# Fitting a nanobody to the strands of a Helicobacter cupin

The site on this cupin, from an unclassified Helicobacter, poses a mixed chemical problem. Its strands and loops put hydrophobic side chains beside lysines, amides and open backbone groups. A binder has to cover the greasy parts without stranding polar groups that give up their water.

The target sequence: MINWLNADFSKKVQFNKLVSSPASDEMQIVIPAGEEIKEHKSPSMIAIQVLKGEIELKVLCSMFTLKDGDMKVIDTGGVEHALKAKVDSVVRLSIYKK

The starting nanobody: QVQLVESGGGLVQPGGRLRLSCAASGFTFSTTFMQWYRQSPGTERELVAAILSIFGYIDYGDSVKGRFTISRDNAKTTVYLEMNSLKPEDTATYYCSARLNWRDYWGRGTQVTVSS

Computed backbone of the complex, before any changes:
């Protein structure tokens, strides 16, 4: 049983790989308020879901606000994106292996 | 199964430089959060640097920012810490860690001593 909301916001950004399978790696990202993950690319398709909190997500030149339960799929690799937490946030990141 | 082996520590004079290595195995390197910590006797472990290889995510502790550089070689599944402008307060045991399932896996550490 995995509780995806198990998080410690007293540190900086933390990445916890919680599930690894042939299809995907499923990673918990713990992002304290005001912290960010600067522009980067994934080699493959990813899904970014806010489990708790509020994230500003930049995808190329577009900005999105994601709150509890919101999910953005970046359906091809090589697309630049960045995340910033407006409040203490927990994100599920799915990294697909195709 | 997780193995982390640090190397490259030693004795160096103030203002000197060292390069630490952490050879990693037993997990998918590119999607695992890797960190360097350090600890002096009587103190808590202090974050030095962190890297998530797949995204090129890098972070540093405030006391080492601008002097230390974390990097990786994905083919060798190795994380590096290049330490420049070393000071006596950088004297510590340096530990490599990997973060999996809310657990930290630690290497045995490598000693860095900065002294005249």
């Amino acid at each position: 049983m995995i509780n995806w909301l198990n998080a410690d916001f007293s540190k900086k950004v933390q990445f916890n790989k919680l599930v690894s399978s042939p299809a995907s790696d499923e990673m918990q990202i713990v992002i304290p308020a005001g912290e960010e993950i600067k522009e980067h690319k994934s080699p493959s398709m990813i899904a970014i879901q806010v489990l708790k909190g509020e994230i500003e997500l930049k995808v190329l030149c577009s900005m999105f606000t994601l709150k509890d339960g919101d999910m953005k799929v970046i359906d091809t690799g090589g697309v630049e994106h960045a995340l910033k937490a407006k409040v203490d946030s927990v994100v599920r990141l799915s990294i697909y292996k195709k | 199964q997780v193995q982390l082996v640090e190397s490259g520590g030693g004795l160096v004079q103030p203002g000197g430089r060292l390069r630490l290595s952490c050879a990693a195995s037993g997990f998918t390197f590119s999607t695992t959060f890797m960190q360097w910590y350090r600890q002096s006797p009587g103190t808590e472990r202090e974050l030095v640097a962190a890297i998530l290889s797949i995204f090129g995510y890098i972070d540093y502790g405030d006391s080492v920012k601008g002097r230390f550089t974390i990097s990786r070689d994905n083919a060798k599944t190795t994380v590096y810490l290049e330490m420049n402008s070393l000071k006596p307060e950088d004297t510590a045991t340096y530990y490599c860690s990997a973060r999996l399932n809310w657990r930290d896996y630690w290497g045995r550490g490598t000693q860095v001593t900065v002294s005249s």

Residues are numbered sequentially along each chain, not by an antibody scheme. Every structure and binding outcome here is computed by a predictive model rather than measured. Each round modifies the template, meaning the best design so far, and replacements are always in the binder.

## Round 1: F55I

F55, in CDR2, rests against the target's H40, S42 and L93. Predicted binding improves after F55I.

I55 keeps H40 and reaches the target's F15, so the smaller, branched side chain may fit this corner better. Binder T28, T31 and T32 each lose a hydrogen bond, while T31 and L47 gain packing on target K17 and K12, respectively. F55I enters the template.

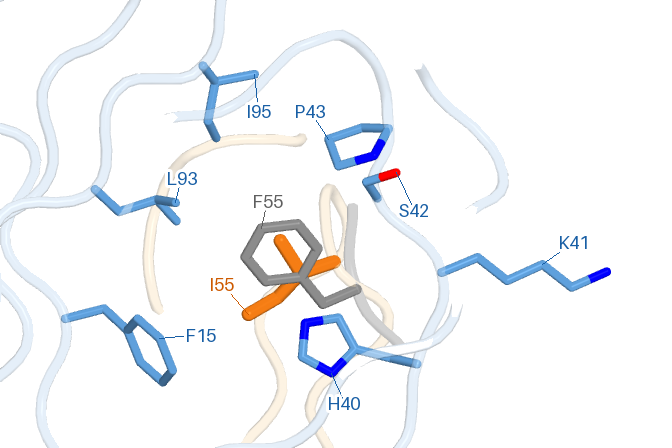
F55I near target F15, H40, S42 and L93, with the old side chain gray, the new one orange and target residues blue. Throughout, dashed lines are the polar contacts of just the one model drawn; the description keeps to bonds found in a majority of the models.

## Round 2: N101R and R103E

Both positions are in CDR3. N101 only grazes target K17 and L18, and R103 has no lasting contact. The calculation suggests better binding with the pair.

R101 lies against target I2 and L18 and hydrogen-bonds to the L18 backbone, a natural use of arginine's long stem and polar tip. E103 makes no lasting contact either. That points toward R101, but the two are not separated, and both carry forward.

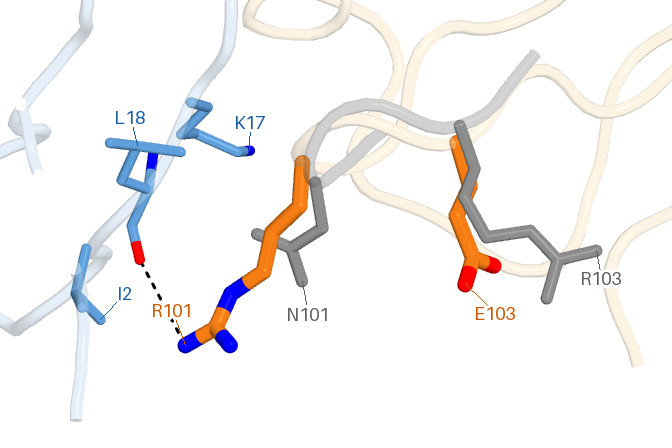
N101R and R103E, with target I2, K17 and L18.

## Round 3: I54E and Y57Q

In CDR2, I54 covers target P43 and I95, while Y57 covers V13, F15 and I37. The predicted effect on binding is strongly negative.

The model cannot place this variant reliably, so its contacts are unknown. Putting a charge and an amide against two hydrophobic patches plausibly costs desolvation with little return. The template stays.

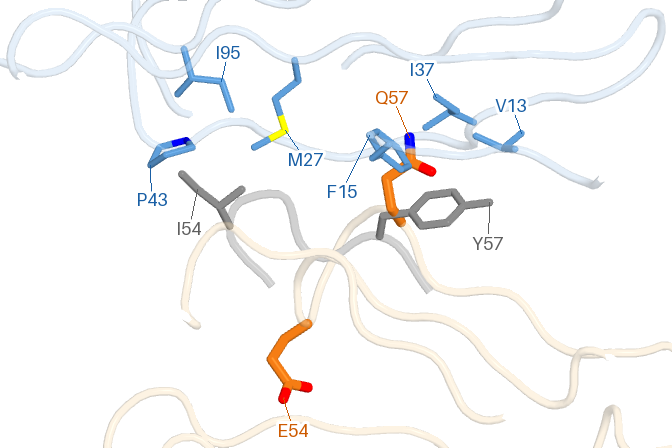
I54E and Y57Q laid onto the template's pose, with target V13, F15, I37, P43 and I95.

## Round 4: R101Y

R101 touches target I2 and L18 and bonds to the L18 backbone. Following R101Y, the target is expected to be bound less well than by the template.

Y101 keeps both packing partners but loses that bond, pairing its own backbone with target K17 instead. Packing alone seems insufficient here, and R101 stays.

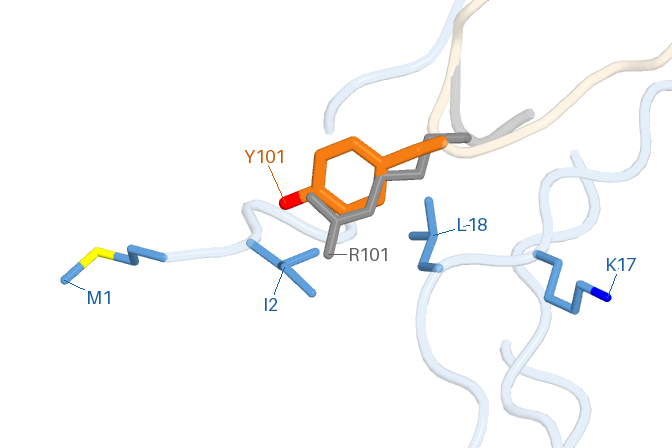
R101Y, with target I2, K17 and L18.

## Round 5: F33I and I55V

F33, in CDR1, sits on target Q14 and F15, and I55 on F15 and H40. The variant's predicted affinity comes out far behind the template's.

I33 loses Q14, and binder Y57 loses target V13. V55 keeps both partners and adds a backbone hydrogen bond to H40. The missing ring looks the likelier cause, though this pair cannot establish that. Neither replacement is kept.

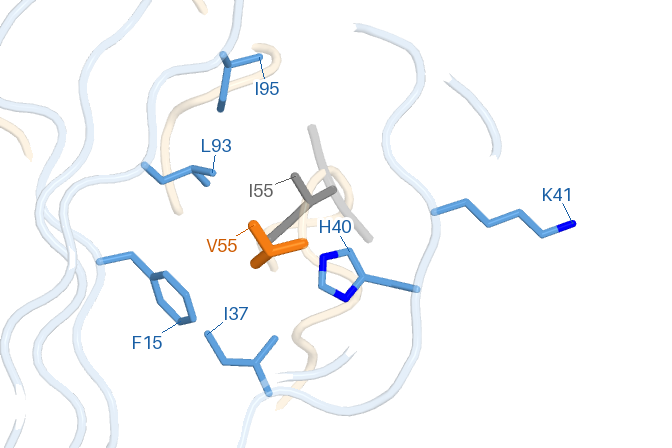
I55V, with target F15, I37 and H40.

## Round 6: Q35R and R101Q

Q35, in CDR1, merely brushes target Q14, while R101 engages I2 and L18. This variant probably binds the target worse.

R35 finds no stable partner. Q101 preserves the packing and backbone bond at L18 but misses I2. Together with round 4, this hints that position 101 benefits from both reach and a well-placed donor, although R35 may share the blame. The template is unchanged.

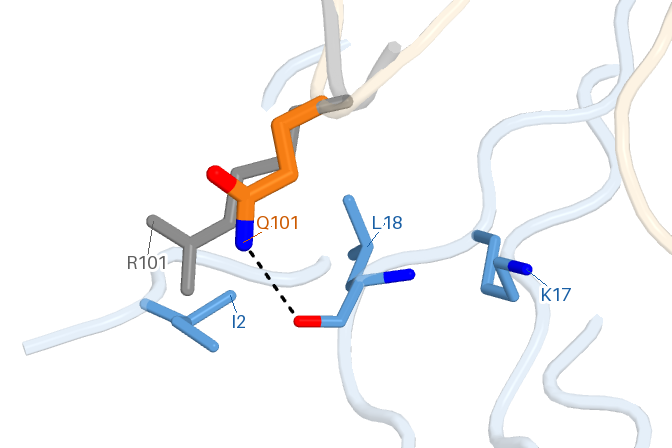
R101Q, with target I2, K17 and L18.

## Round 7: F33L

The F33 ring on target Q14 and F15 is now replaced alone. Modelled binding deteriorates sharply after F33L.

L33 loses Q14 and hardly reaches F15, and binder Y57 again leaves V13. Leucine is hydrophobic too, so the broad, flat shape of the ring is probably what matters. F33 stays.

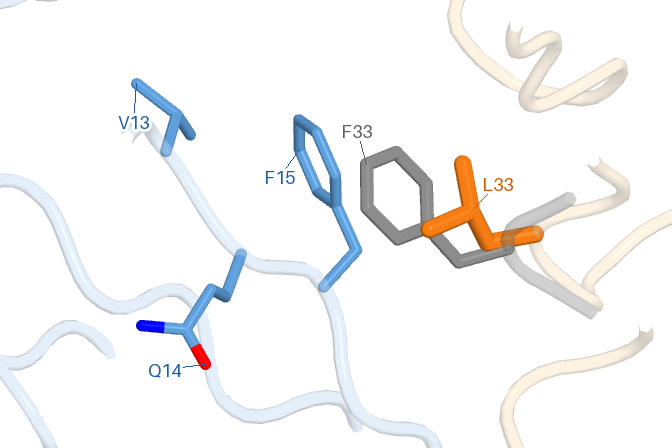
F33L, with target V13, Q14 and F15.

## Round 8: L52I

L52, in CDR2, contacts target F15 and M27. The model suggests poorer binding with L52I.

I52 touches the same two residues. Binder T31 loses M27, but the contacts offer little explanation. Branching closer to the backbone may spoil the fit, and leucine remains.

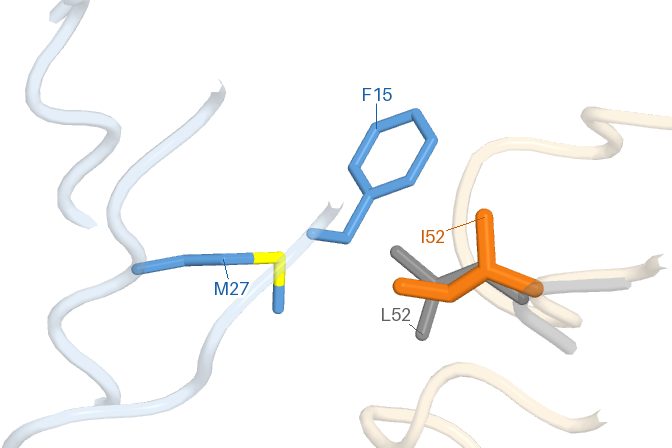
L52I, with target F15 and M27.

## Round 9: R99G and R101N

R99, in CDR3, hydrogen-bonds to target N16 while lying near the like-charged K11. R101 engages I2 and L18. The computed effect on binding is heavily negative.

G99 and N101 each make a backbone bond to target K17, but both arginines' contacts disappear. Relieving the repulsion at K11 apparently cannot compensate, and glycine may also loosen the loop. Both arginines stay.

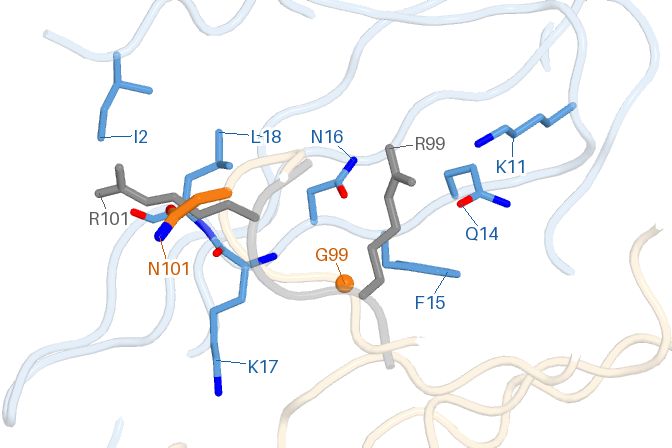
R99G and R101N, with target I2, K11, N16, K17 and L18.

## Round 10: T28I and I55F

T28, in CDR1, only skims target K17, and I55 contacts F15 and H40. With these replacements, the model expects weaker binding than the template gives.

I28 gains a backbone bond to K17. F55 spreads over target H40, S42, L93 and I95 but gives up F15. This agrees with round 1, suggesting that where this side chain sits matters more than how many residues it touches, though T28I may contribute. Neither is adopted.

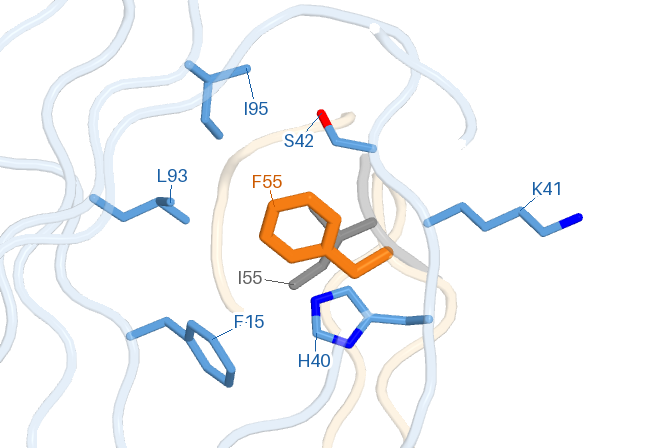
I55F, with target F15, H40, S42, L93 and I95.

## Round 11: F33Y and I54M

F33 covers target Q14 and F15, and I54 covers P43 and I95. Set against the template, predicted affinity falls far behind.

Y33 keeps F15 but loses Q14, while M54 retains both partners. The added hydroxyl may be awkward to accommodate, or flexible methionine may pack less efficiently. The template stands.

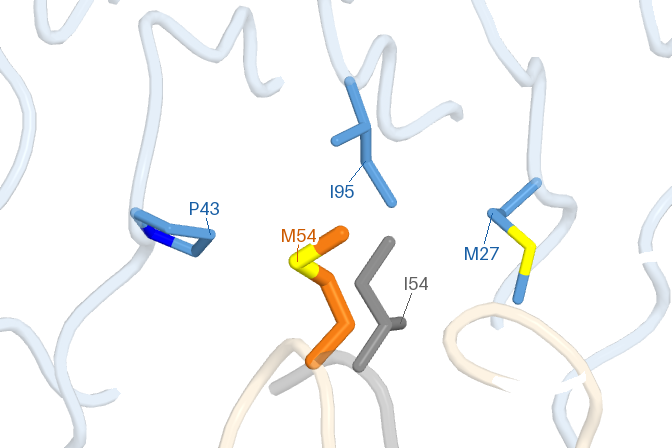
I54M, with target M27, P43 and I95.

## Round 12: Y57Q

Y57, lying across target V13, F15 and I37, is replaced by itself this time. The variant is predicted to bind far worse.

As in round 3, no trustworthy pose emerges, so Y57Q is enough to cause that without I54E. A polar amide is presumably a poor cover for this hydrophobic patch. Y57 stays.

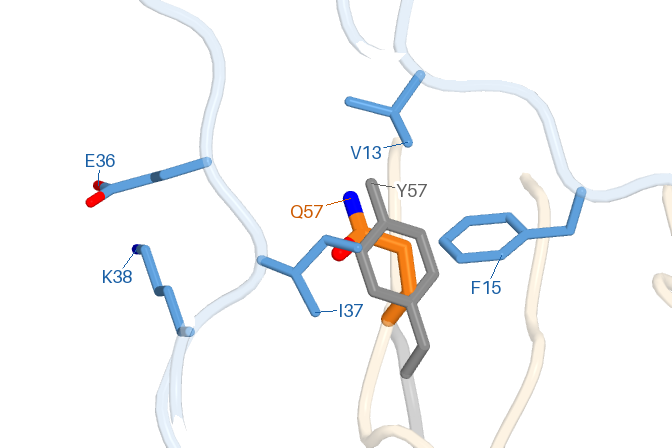
Y57Q, with target V13, F15 and I37.

## Round 13: T28E and Y57F

T28 makes only glancing contact with target K17, while Y57 covers V13, F15 and I37. Computed binding improves with the two replacements.

E28 forms a salt bridge with K17, despite also approaching the target's acidic D25. F57 keeps all three hydrophobic partners, so the hydroxyl looks dispensable. The new ion pair, a less polar ring or both could explain the gain. Both join the template.

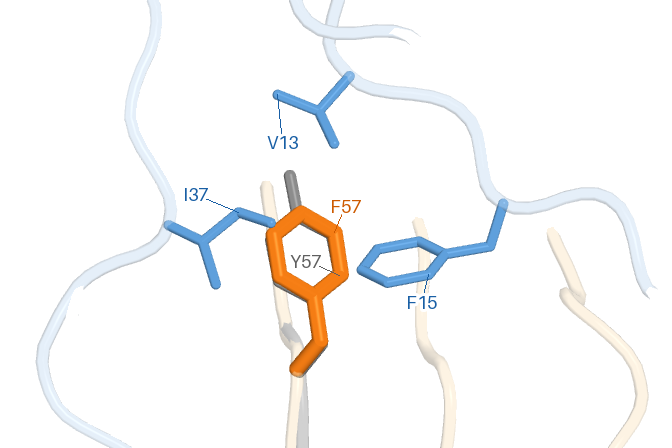
Y57F, with target V13, F15 and I37.

## Round 14: L52H

In the current template, L52 rests on target F15. The calculation points to much poorer binding with L52H.

H52 touches F15 and M27, but nearby binder I54 loses target I95. A rigid, polar ring probably suits these surroundings badly. Since isoleucine also fell short, both shape and hydrophobicity seem to count, and L52 stays.

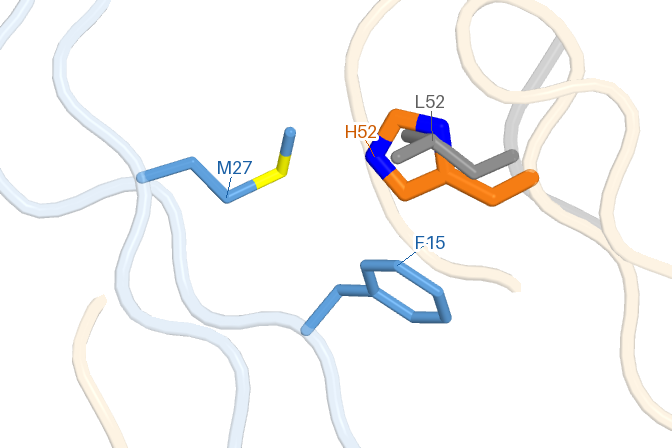
L52H, with target F15 and M27.

## Round 15: D59N

D59, in CDR2, forms a salt bridge with target K12 but sits near the like-charged E35. The predicted effect of D59N on binding is about neutral.

N59 only brushes K12, V13 and E35, and binder D62 takes over the bridge to K12. An attraction and a repulsion vanish together while a neighbour steps in, which may explain the tie. The template keeps D59.

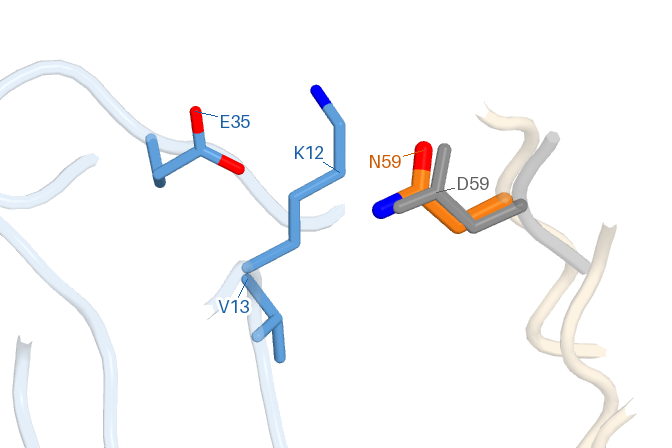
D59N, with target K12, V13 and E35.

## Round 16: R99L and R101M

R99 bonds to target N16 near K11, and R101 packs against L18 and bonds to its backbone. After these replacements, the target is expected to be held far less well.

L99 makes only faint contacts from target Q14 to K17, and M101 has just a backbone bond to K17. Binder W102 also loses its bond to the target's N6 backbone. Neither new side chain can donate a hydrogen bond, which this stretch seems to reward. Both are dropped.

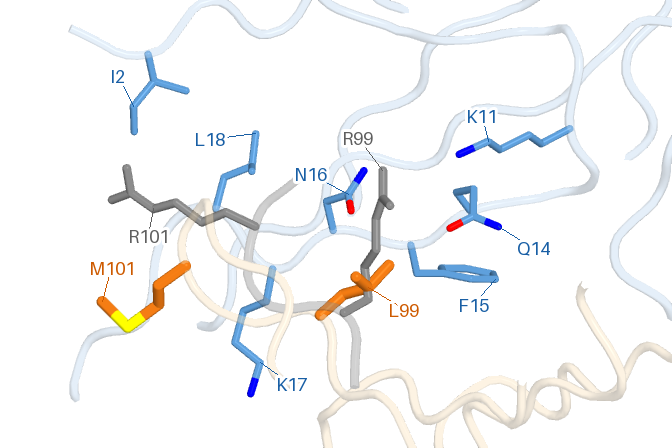
R99L and R101M, with target K11, N16, K17 and L18.

## Round 17: F33Y and I54T

F33 sits on target Q14 and F15, and I54 on P43 and I95. This variant binds much worse, according to the model.

Y33 now keeps both partners and bonds to the target's V13 backbone, whereas the smaller, more polar T54 scarcely reaches either of its own. Lost hydrophobic cover is a plausible cause, but F33Y is never tested alone and appears in two large predicted losses. Neither replacement is kept.

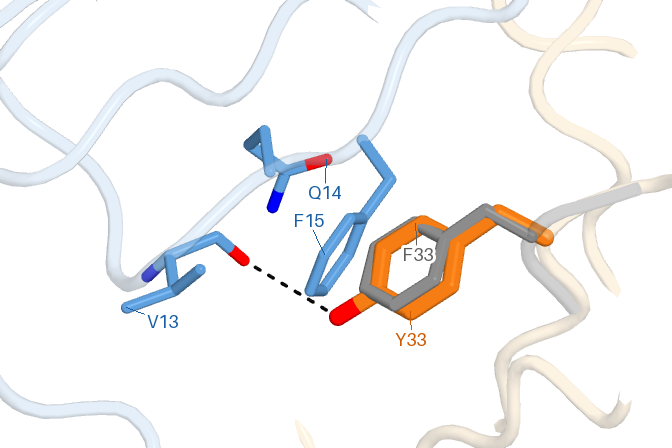
F33Y, with target V13, Q14 and F15.

## What the target wants

The best design comes from round 13 and carries T28E, F55I, Y57F, N101R and R103E. Its modelled interface is confident, and its predicted binding is far better than the starting nanobody's.

The final sequence: QVQLVESGGGLVQPGGRLRLSCAASGFEFSTTFMQWYRQSPGTERELVAAILSIIGFIDYGDSVKGRFTISRDNAKTTVYLEMNSLKPEDTATYYCSARLRWEDYWGRGTQVTVSS

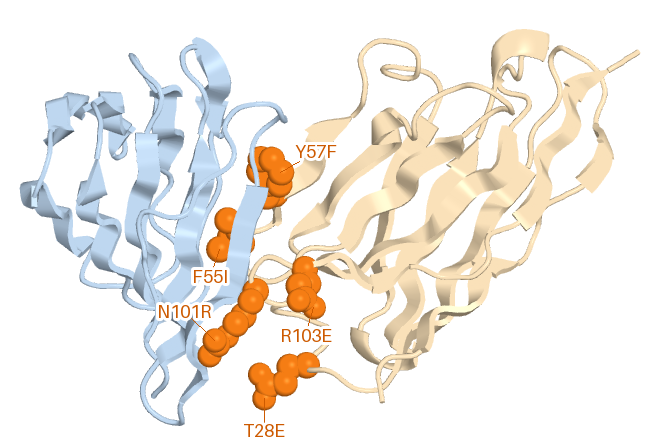
The final complex, with the target pale blue, the binder pale orange and side chains that differ from the start as orange spheres.

The predictions favor a closely fitted hydrophobic cluster around target F15: phenylalanine at binder position 33, leucine at 52, isoleucine at 55 and an aromatic ring at 57. Beside it, binder I54 covers target P43 and I95, though it is only ever replaced in pairs.

Around that cluster, they favor polar side chains with a partner in reach: binder R99 for target N16, R101 for the L18 backbone and possibly E28 for K17. The charge at binder position 59 appears optional. Binder W102 makes extensive contacts with target N6, N16, L18 and Q28, but is never varied.

The predictions argue against aliphatic replacements at 33, histidine at 52, glutamine at 57 and removing the arginines at 99 and 101 together. Even conservative swaps near target F15 can cost predicted affinity, and an added hydrogen bond does not reliably make up for lost packing.